# Minibinder edits against a cupin domain-containing protein from Synergistales

Target sequence: MTILKQSSEGVTRENMKGGSGKATFYYVPIPDDDGAITMASRIELEPSASIGFHEHSDDEEVYAIVSGKGVFTDGTTETEVNPGDILLTRKGMSHSLKNTGNSKLVFFAVIAKK

Starting binder: QNANLYNYLTPEDRREFMRLMRRLRELEERLKEAGGSSPELKRELAEVKRRLQRLMNRAIRNMLRSGSSSKPKPSSSGADDMAYFIQNYVI

Predicted structure:
Amino acid sequence: MTILKQSSEGVTRENMKGGSGKATFYYVPIPDDDGAITMASRIELEPSASIGFHEHSDDEEVYAIVSGKGVFTDGTTETEVNPGDILLTRKGMSHSLKNTGNSKLVFFAVIAKK
Amino acid sequence: QNANLYNYLTPEDRREFMRLMRRLRELEERLKEAGGSSPELKRELAEVKRRLQRLMNRAIRNMLRSGSSSKPKPSSSGADDMAYFIQNYVI
Repeated sequence: MTILKQSSEGVTRENMKGGSGKATFYYVPIPDDDGAITMASRIELEPSASIGFHEHSDDEEVYAIVSGKGVFTDGTTETEVNPGDILLTRKGMSHSLKNTGNSKLVFFAVIAKK
Repeated sequence: QNANLYNYLTPEDRREFMRLMRRLRELEERLKEAGGSSPELKRELAEVKRRLQRLMNRAIRNMLRSGSSSKPKPSSSGADDMAYFIQNYVI
């Protein structure tokens, strides 16, 4: 059993993946091993901010929504997302996420190599 | 204050990081010349991306082990490259 503690300070980036506004990342120290999980982070999007539309050509990603609300798209369908939703992007698919609320949109992102 | 993870790499890992970033940018250029449609170049890019992510994860662990202190550092091409990698390849 391994417990991974996220960083206490966030790293703020603007316009991630060609999106808009600010996203703050609280990174998790994934072990340097052959495991499939390669990245995990708690992420906070400011109101109106977005992670821009991008492809996952060699991995899969989950966004787990913790609080706030937003719109998630795979390029053909836009769907409102709410706390408790799991947003799955399979290898070869693309996605984006936009905070459409008035508070921070908080989610966890986890990437698994494929 | 945004800590630059490059500063938490060992000297050996910094050298490997810089080598992999040079390769990453070369592959990006080759993919642009090929119109983005080369499966071989995409596989190489994925491999380089995975190696860079492992170095980033090592930097994160080193940062947390040091008690999260943030030290002023001169700017460097390695620090700029780490920011570029995060901006374009992480998430």

All structures and binding outcomes below were computed, and none was measured.

## The chain ends and helix 2

The first variant put aspartate in place of the binder's Gln1, Arg61 and Ile91. Gln1 had grazed the target's Gly10, Arg61 had met its Pro29 and Ile30, and Ile91 had filled a largely hydrophobic pocket including Phe25, Ile43, Ile51, Tyr63 and Phe107. The modelled interface deteriorated, and the binder could not be placed reliably. Burying a charge in that pocket was a plausible cause, though no edit was isolated.

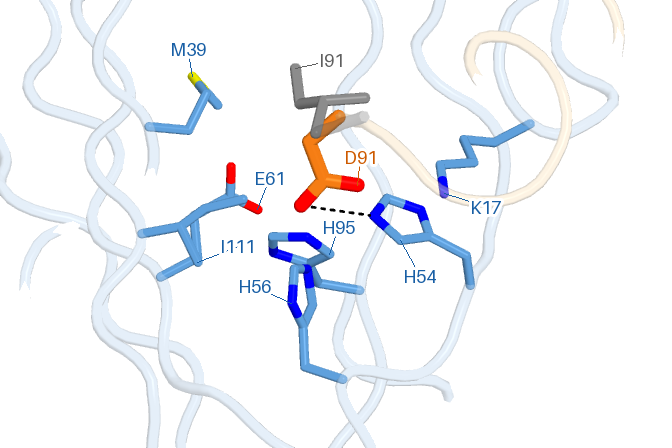
Aspartate in place of binder Ile91 near target Lys17, His54, His56 and Glu61, with the old side chain gray, the new one orange and target residues blue. Only one of the repeated predictions is pictured each time, with dashes for its possible hydrogen bonds; the description keeps to bonds found in a majority of the models.

Next came leucine in place of binder Asn2, which had hydrogen-bonded to the target's Thr12 backbone, and valine in place of Leu64, which had rested against target Ser7 and Pro29. The calculation showed no clear preference. Leu2 traded the hydrogen bond for contact with target Arg13, while Val64 kept both neighbors, suggesting a shorter side chain sufficed.

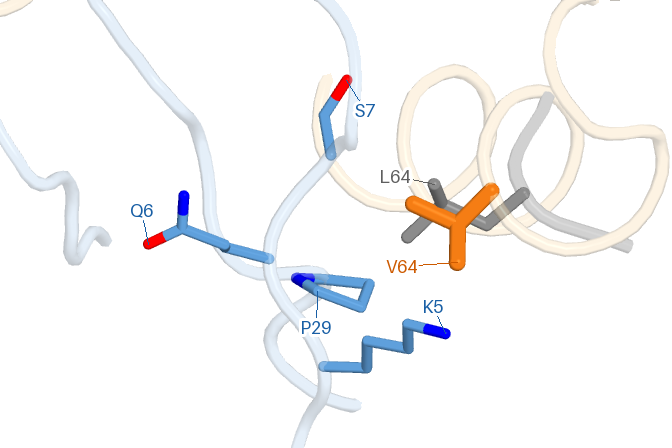
Valine in place of binder Leu64, beside target Ser7 and Pro29.

Tyrosine in place of binder Met56 changed a residue lying against the target's Tyr27. Predicted binding stayed about level. The new ring met the same partner and apparently added little.

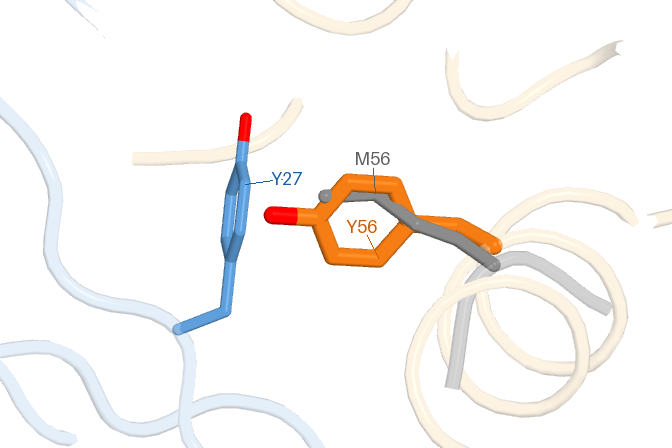
Tyrosine in place of binder Met56, beside target Tyr27.

Binder Ala46 had touched the target's Asp58. With tyrosine in place of Ala46, the design was inferior by the score. The ring reached no new partner and may have been too bulky there. The starting binder remained the best design so far.

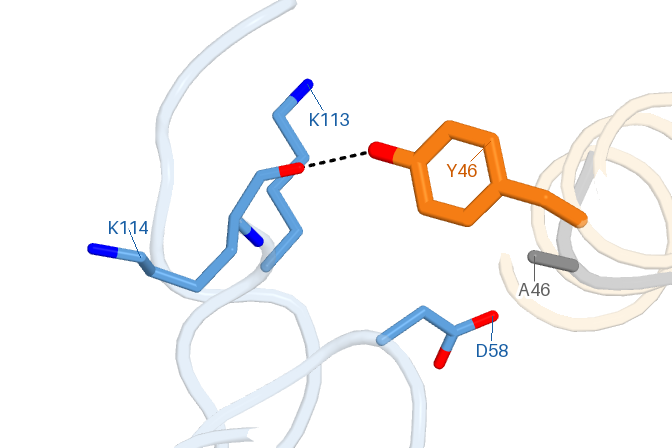
Tyrosine in place of binder Ala46, near target Asp58, Lys113 and Lys114.

## The target's Arg13 and its neighbors

Glutamine in place of binder Ile86 altered a residue that had only brushed the target's Arg13, Met16 and Tyr27. The modelled interface improved, and the edit was carried forward. Gln86 hydrogen-bonded to both Arg13 and Tyr27. An amide probably suited their polar ends, which isoleucine could not satisfy.

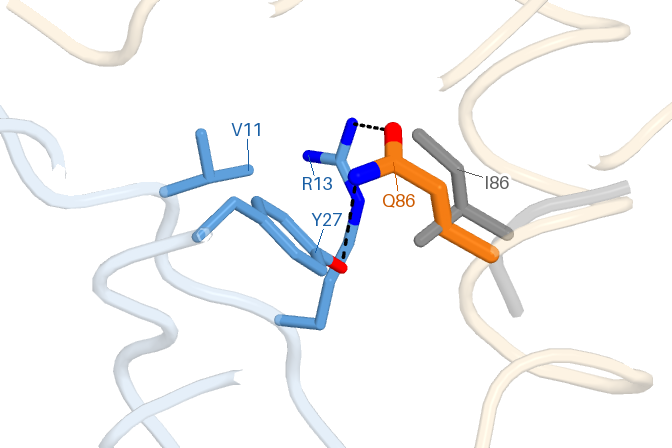
Glutamine in place of binder Ile86, with target Val11, Arg13 and Tyr27.

Binder Asn4 had also lain at the edge of the target's Arg13. Aspartate in place of Asn4 was favored by the calculation and joined the best design so far. Asp4 made no lasting target contact, so the contacts did not explain the gain, although longer-range attraction to Arg13 was possible.

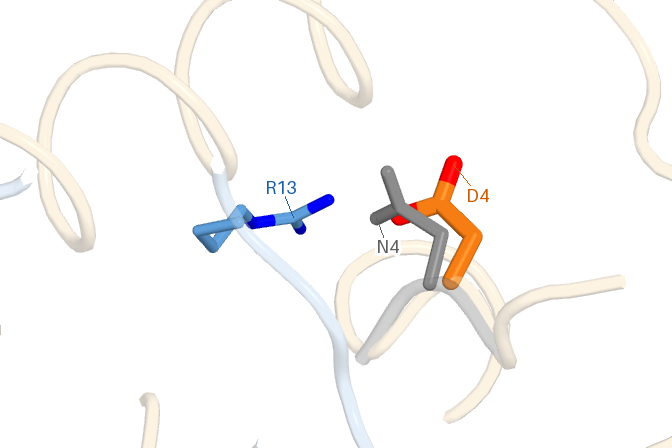
Aspartate in place of binder Asn4, near target Arg13.

One variant combined tyrosine in place of binder Ala3, tryptophan in place of Leu5 and glycine in place of Tyr89. These had lightly touched the target's Gly10 and Val11, its Tyr27 and its Lys17, respectively. Predicted binding weakened sharply. Trp5 leaned on Tyr27 and Gly89 made a backbone hydrogen bond to Lys17, but binder Lys49 and Arg50 lost their bonds to target Asp58. Glycine may have loosened helix 3, though the added bulk elsewhere could also have been responsible.

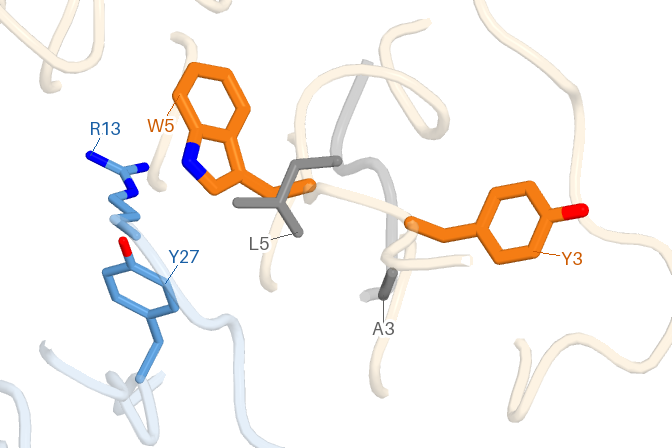
Tryptophan in place of binder Leu5 and tyrosine in place of Ala3, with target Arg13 and Tyr27.

Asparagine in place of binder Ser69 changed a loop residue that had hydrogen-bonded to the target's Glu9. The result was about even by the score, and the edit was not retained. Asn69 had no persistent partner, suggesting that the bond had mattered little.

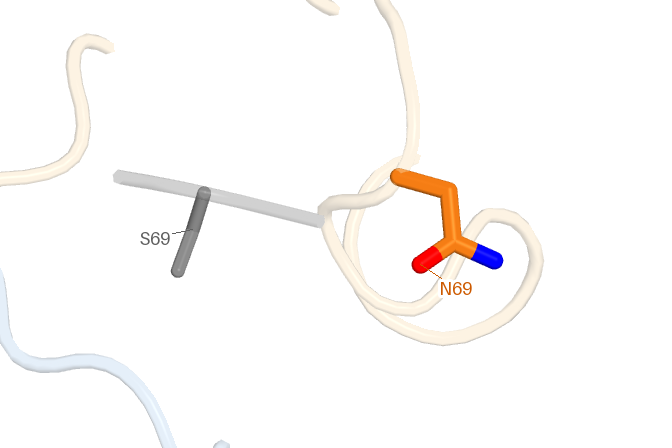
Asparagine in place of binder Ser69, with the old binder overlaid on the new pose and no target residue close enough to draw.

## The C-terminal pocket and its approaches

Phenylalanine in place of binder Ile91 put a ring where the side chain had met the target's Lys17, Phe25, Ile43, Ile51, Tyr63 and Phe107. The calculation strongly disfavored it. Phe91 reached target Tyr27, Met39 and Ser41 but left Lys17, Ile51 and Phe107. The rigid ring probably could not seat itself as isoleucine had.

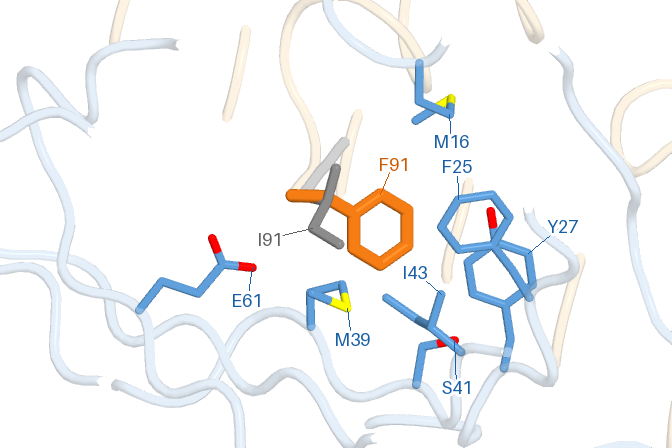
Phenylalanine in place of binder Ile91, among target Phe25, Tyr27, Met39, Ser41 and Ile43.

Alanine in place of binder Tyr89 removed a ring that had only skimmed the target's Lys17. The modelled interface deteriorated greatly. Ala89 formed a backbone hydrogen bond to Lys17, as glycine had, while binder Ile91 lost target Tyr63 and binder Lys49 lost its salt bridge to target Asp58. Despite its slight contact, the ring may have supported the binder's fold or positioned its tail.

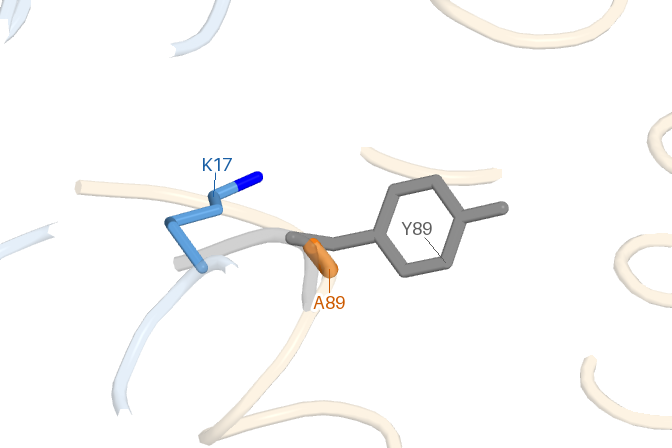
Alanine in place of binder Tyr89, beside target Lys17.

Tryptophan in place of binder Tyr89, near the target's Lys17, was then paired with valine in place of Leu64, against target Ser7 and Pro29. The pair was predicted to strengthen binding, and both edits were kept. Their own contacts were unchanged, but binder Ala3 gained a backbone hydrogen bond with target Gly10, and binder Lys49 a salt bridge with target Asp59. Valine's earlier appearance in a neutral variant hinted at tryptophan as the cause, without establishing it.

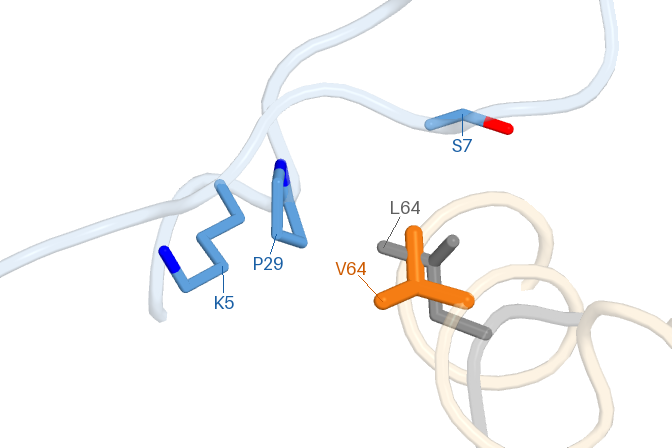
Valine in place of binder Leu64, with target Lys5, Ser7 and Pro29.

Threonine in place of binder Ile91 returned to the residue enclosed by the target's pocket. This variant was inferior to the best design so far by the score. Thr91 kept the backbone hydrogen bond to target His54, but of the pocket lining it held only Tyr63. It was probably too small and polar to fill the space.

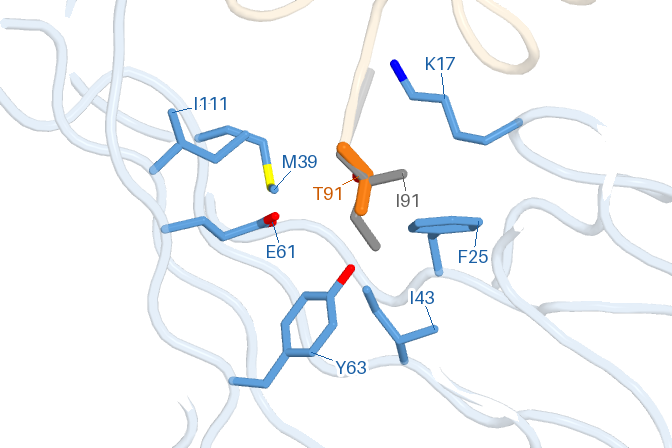
Threonine in place of binder Ile91, among target Phe25, Ile43, Glu61 and Tyr63.

Methionine in place of that same pocket-filling Ile91 came with leucine in place of both binder Arg54, which had grazed target Asp32, and Gly67, which had no regular partner. The modelled interface deteriorated. Leu54 made no stable contact, and Leu67 met target Glu9. Met91 kept most of the pocket, gaining target Met16 and losing Phe107. Its flexibility may have carried a cost, but the leucines could not be excluded.

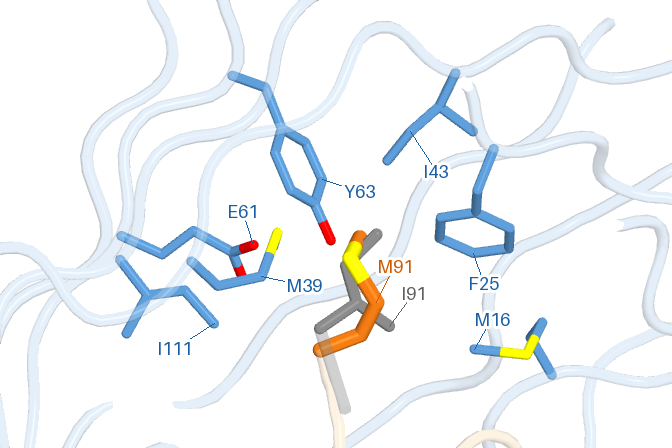
Methionine in place of binder Ile91, among target Met16, Phe25, Ile43 and Tyr63.

## The N-terminal loop and the Tyr27 surface

Serine in place of binder Gln1, valine in place of Ala3 and tyrosine in place of Trp89 were tried together. Gln1 had brushed the target around Glu9, Ala3 had bonded to its Gly10 backbone, and Trp89 had skimmed its Lys17. Predicted binding was essentially unchanged, and the edits were set aside. Ser1 lay free, Val3 settled against target Glu9 and Val11, and Tyr89 stayed near Lys17. Either aromatic residue seemed acceptable at 89, although the edits could have offset one another.

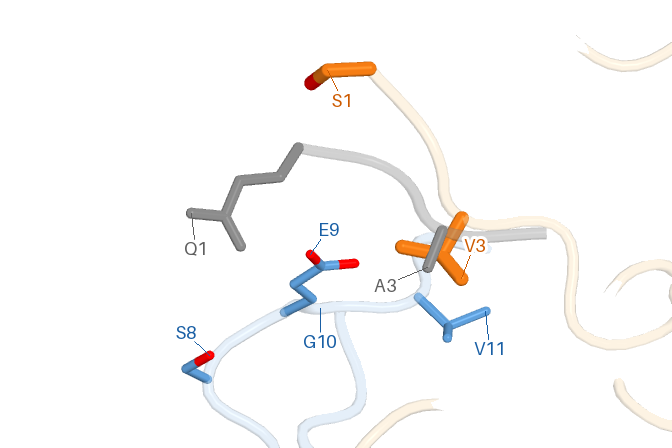
Valine in place of binder Ala3 and serine in place of Gln1, along target Ser8 to Val11.

Another variant had glutamate in place of binder Gln1, asparagine in place of Leu5 and leucine in place of Val90. Gln1 had lain loosely near target Glu9, Leu5 had covered target Val11 and Tyr27, and Val90 had grazed target Met16, Lys17, Tyr27 and Met39. The design was far inferior by the score. Glu1 found no partner, Asn5 hardly reached Val11 and Tyr27, and Leu90 lost Met39. Binder Ile91 also left target Ile43 and Phe107, but it had done so in the preceding neutral variant too. Lost hydrophobic cover at position 5 was one possible cause.

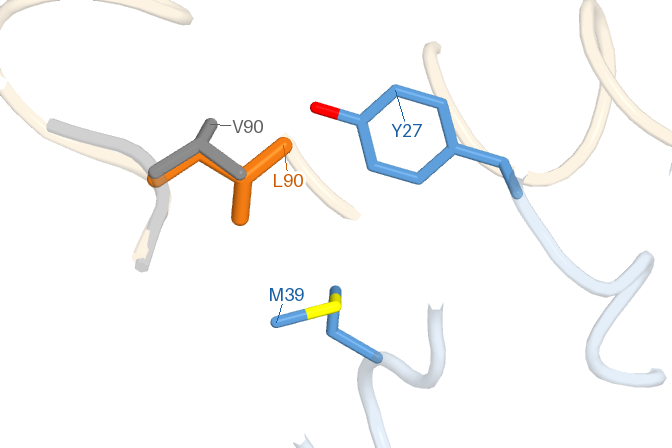
Leucine in place of binder Val90, near target Tyr27 and Met39.

Tryptophan in place of binder Met56 again changed the residue against the target's Tyr27. It was predicted to weaken binding considerably. Trp56 still met Tyr27, but binder Leu5 no longer did. Where tyrosine had been tolerated, the larger indole may have crowded a shared surface.

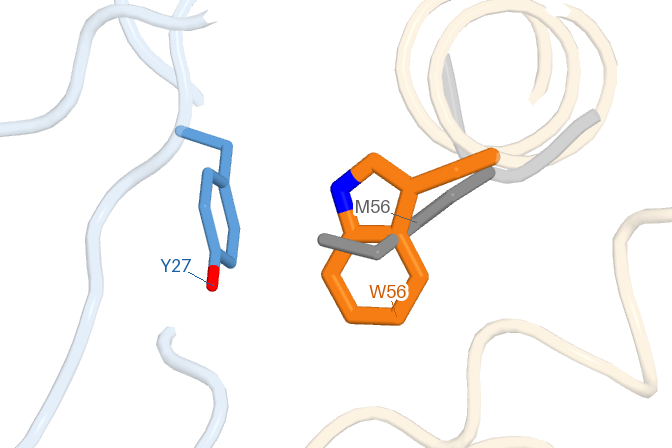
Tryptophan in place of binder Met56, beside target Tyr27.

## The charged patches facing helix 2

Tyrosine in place of binder Arg50 was combined with serine in place of both Asn2 and Ala79. Arg50 had sat near the target's like-charged Lys113, Asn2 had bonded to its Thr12 backbone, and Ala79 had made no steady contact. The modelled interface improved, and all three edits were carried forward. Tyr50 lay against target Thr38, Asp58 and Lys113 and hydrogen-bonded to the Asp58 backbone. Ser2 preserved the Thr12 bond, and Ser79 stayed clear. Replacing repulsion with close contact was a plausible explanation, though tyrosine was not tested alone.

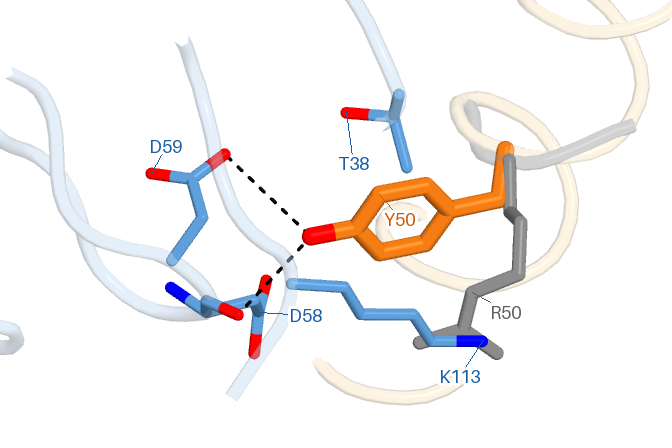
Tyrosine in place of binder Arg50, with target Thr38, Asp58, Asp59 and Lys113.

Arginine in place of binder Tyr8, glutamine in place of Arg61 and leucine in place of Met82 formed another variant. Tyr8 and Met82 had just reached target Glu9 and Arg13, respectively, while Arg61 had run along target Pro29 to Asp32, bonding to the Ile30 backbone. The calculation disfavored the combination heavily. Arg8 gained a salt bridge to Glu9 and Leu82 still brushed Arg13, but Gln61 kept only Pro29. Losing arginine's reach may have outweighed the new bridge, although the other edits could have disturbed the fold.

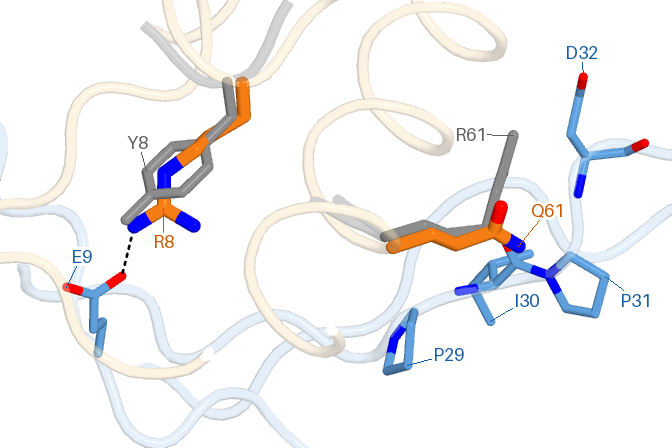
Glutamine in place of binder Arg61 and arginine in place of Tyr8, with target Glu9 and Pro29 to Asp32.

## What this target wants

The best design overall carried Ser2, Asp4, Tyr50, Val64, Ser79, Gln86 and Trp89. It was far superior to the start by the score, and its interface was predicted with confidence.

Final binder: QSADLYNYLTPEDRREFMRLMRRLRELEERLKEAGGSSPELKRELAEVKYRLQRLMNRAIRNMVRSGSSSKPKPSSSGSDDMAYFQQNWVI

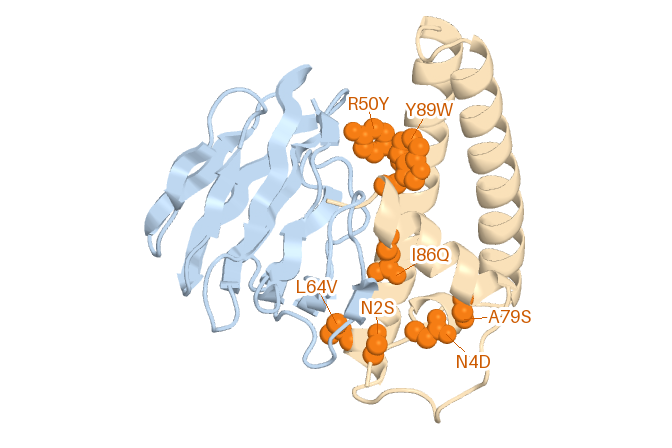
The final complex, with the target pale blue, the binder pale orange and side chains that differ from the start as orange spheres.

The predictions favored isoleucine at binder position 91, filling the target pocket of Phe25, Ile43, Ile51, Tyr63 and Phe107. Every variant replacing it fared worse. Nearby, they favored glutamine at binder position 86 to hydrogen-bond with target Arg13 and Tyr27, an aromatic residue at 89, and aspartate at 4, although the last two made little direct contact.

On less direct evidence, they favored moderate-sized hydrophobic residues at binder positions 5, 56, 60 and 64 over the target's Tyr27 and Pro29 surface, arginine at 61 along the target's Pro29 to Asp32 loop, and tyrosine at 50 beside target Asp58 and Lys113.

By these predictions, the binder should avoid a polar or aromatic residue at 91, a very small one at 89, tryptophan at 56 and tyrosine at 46.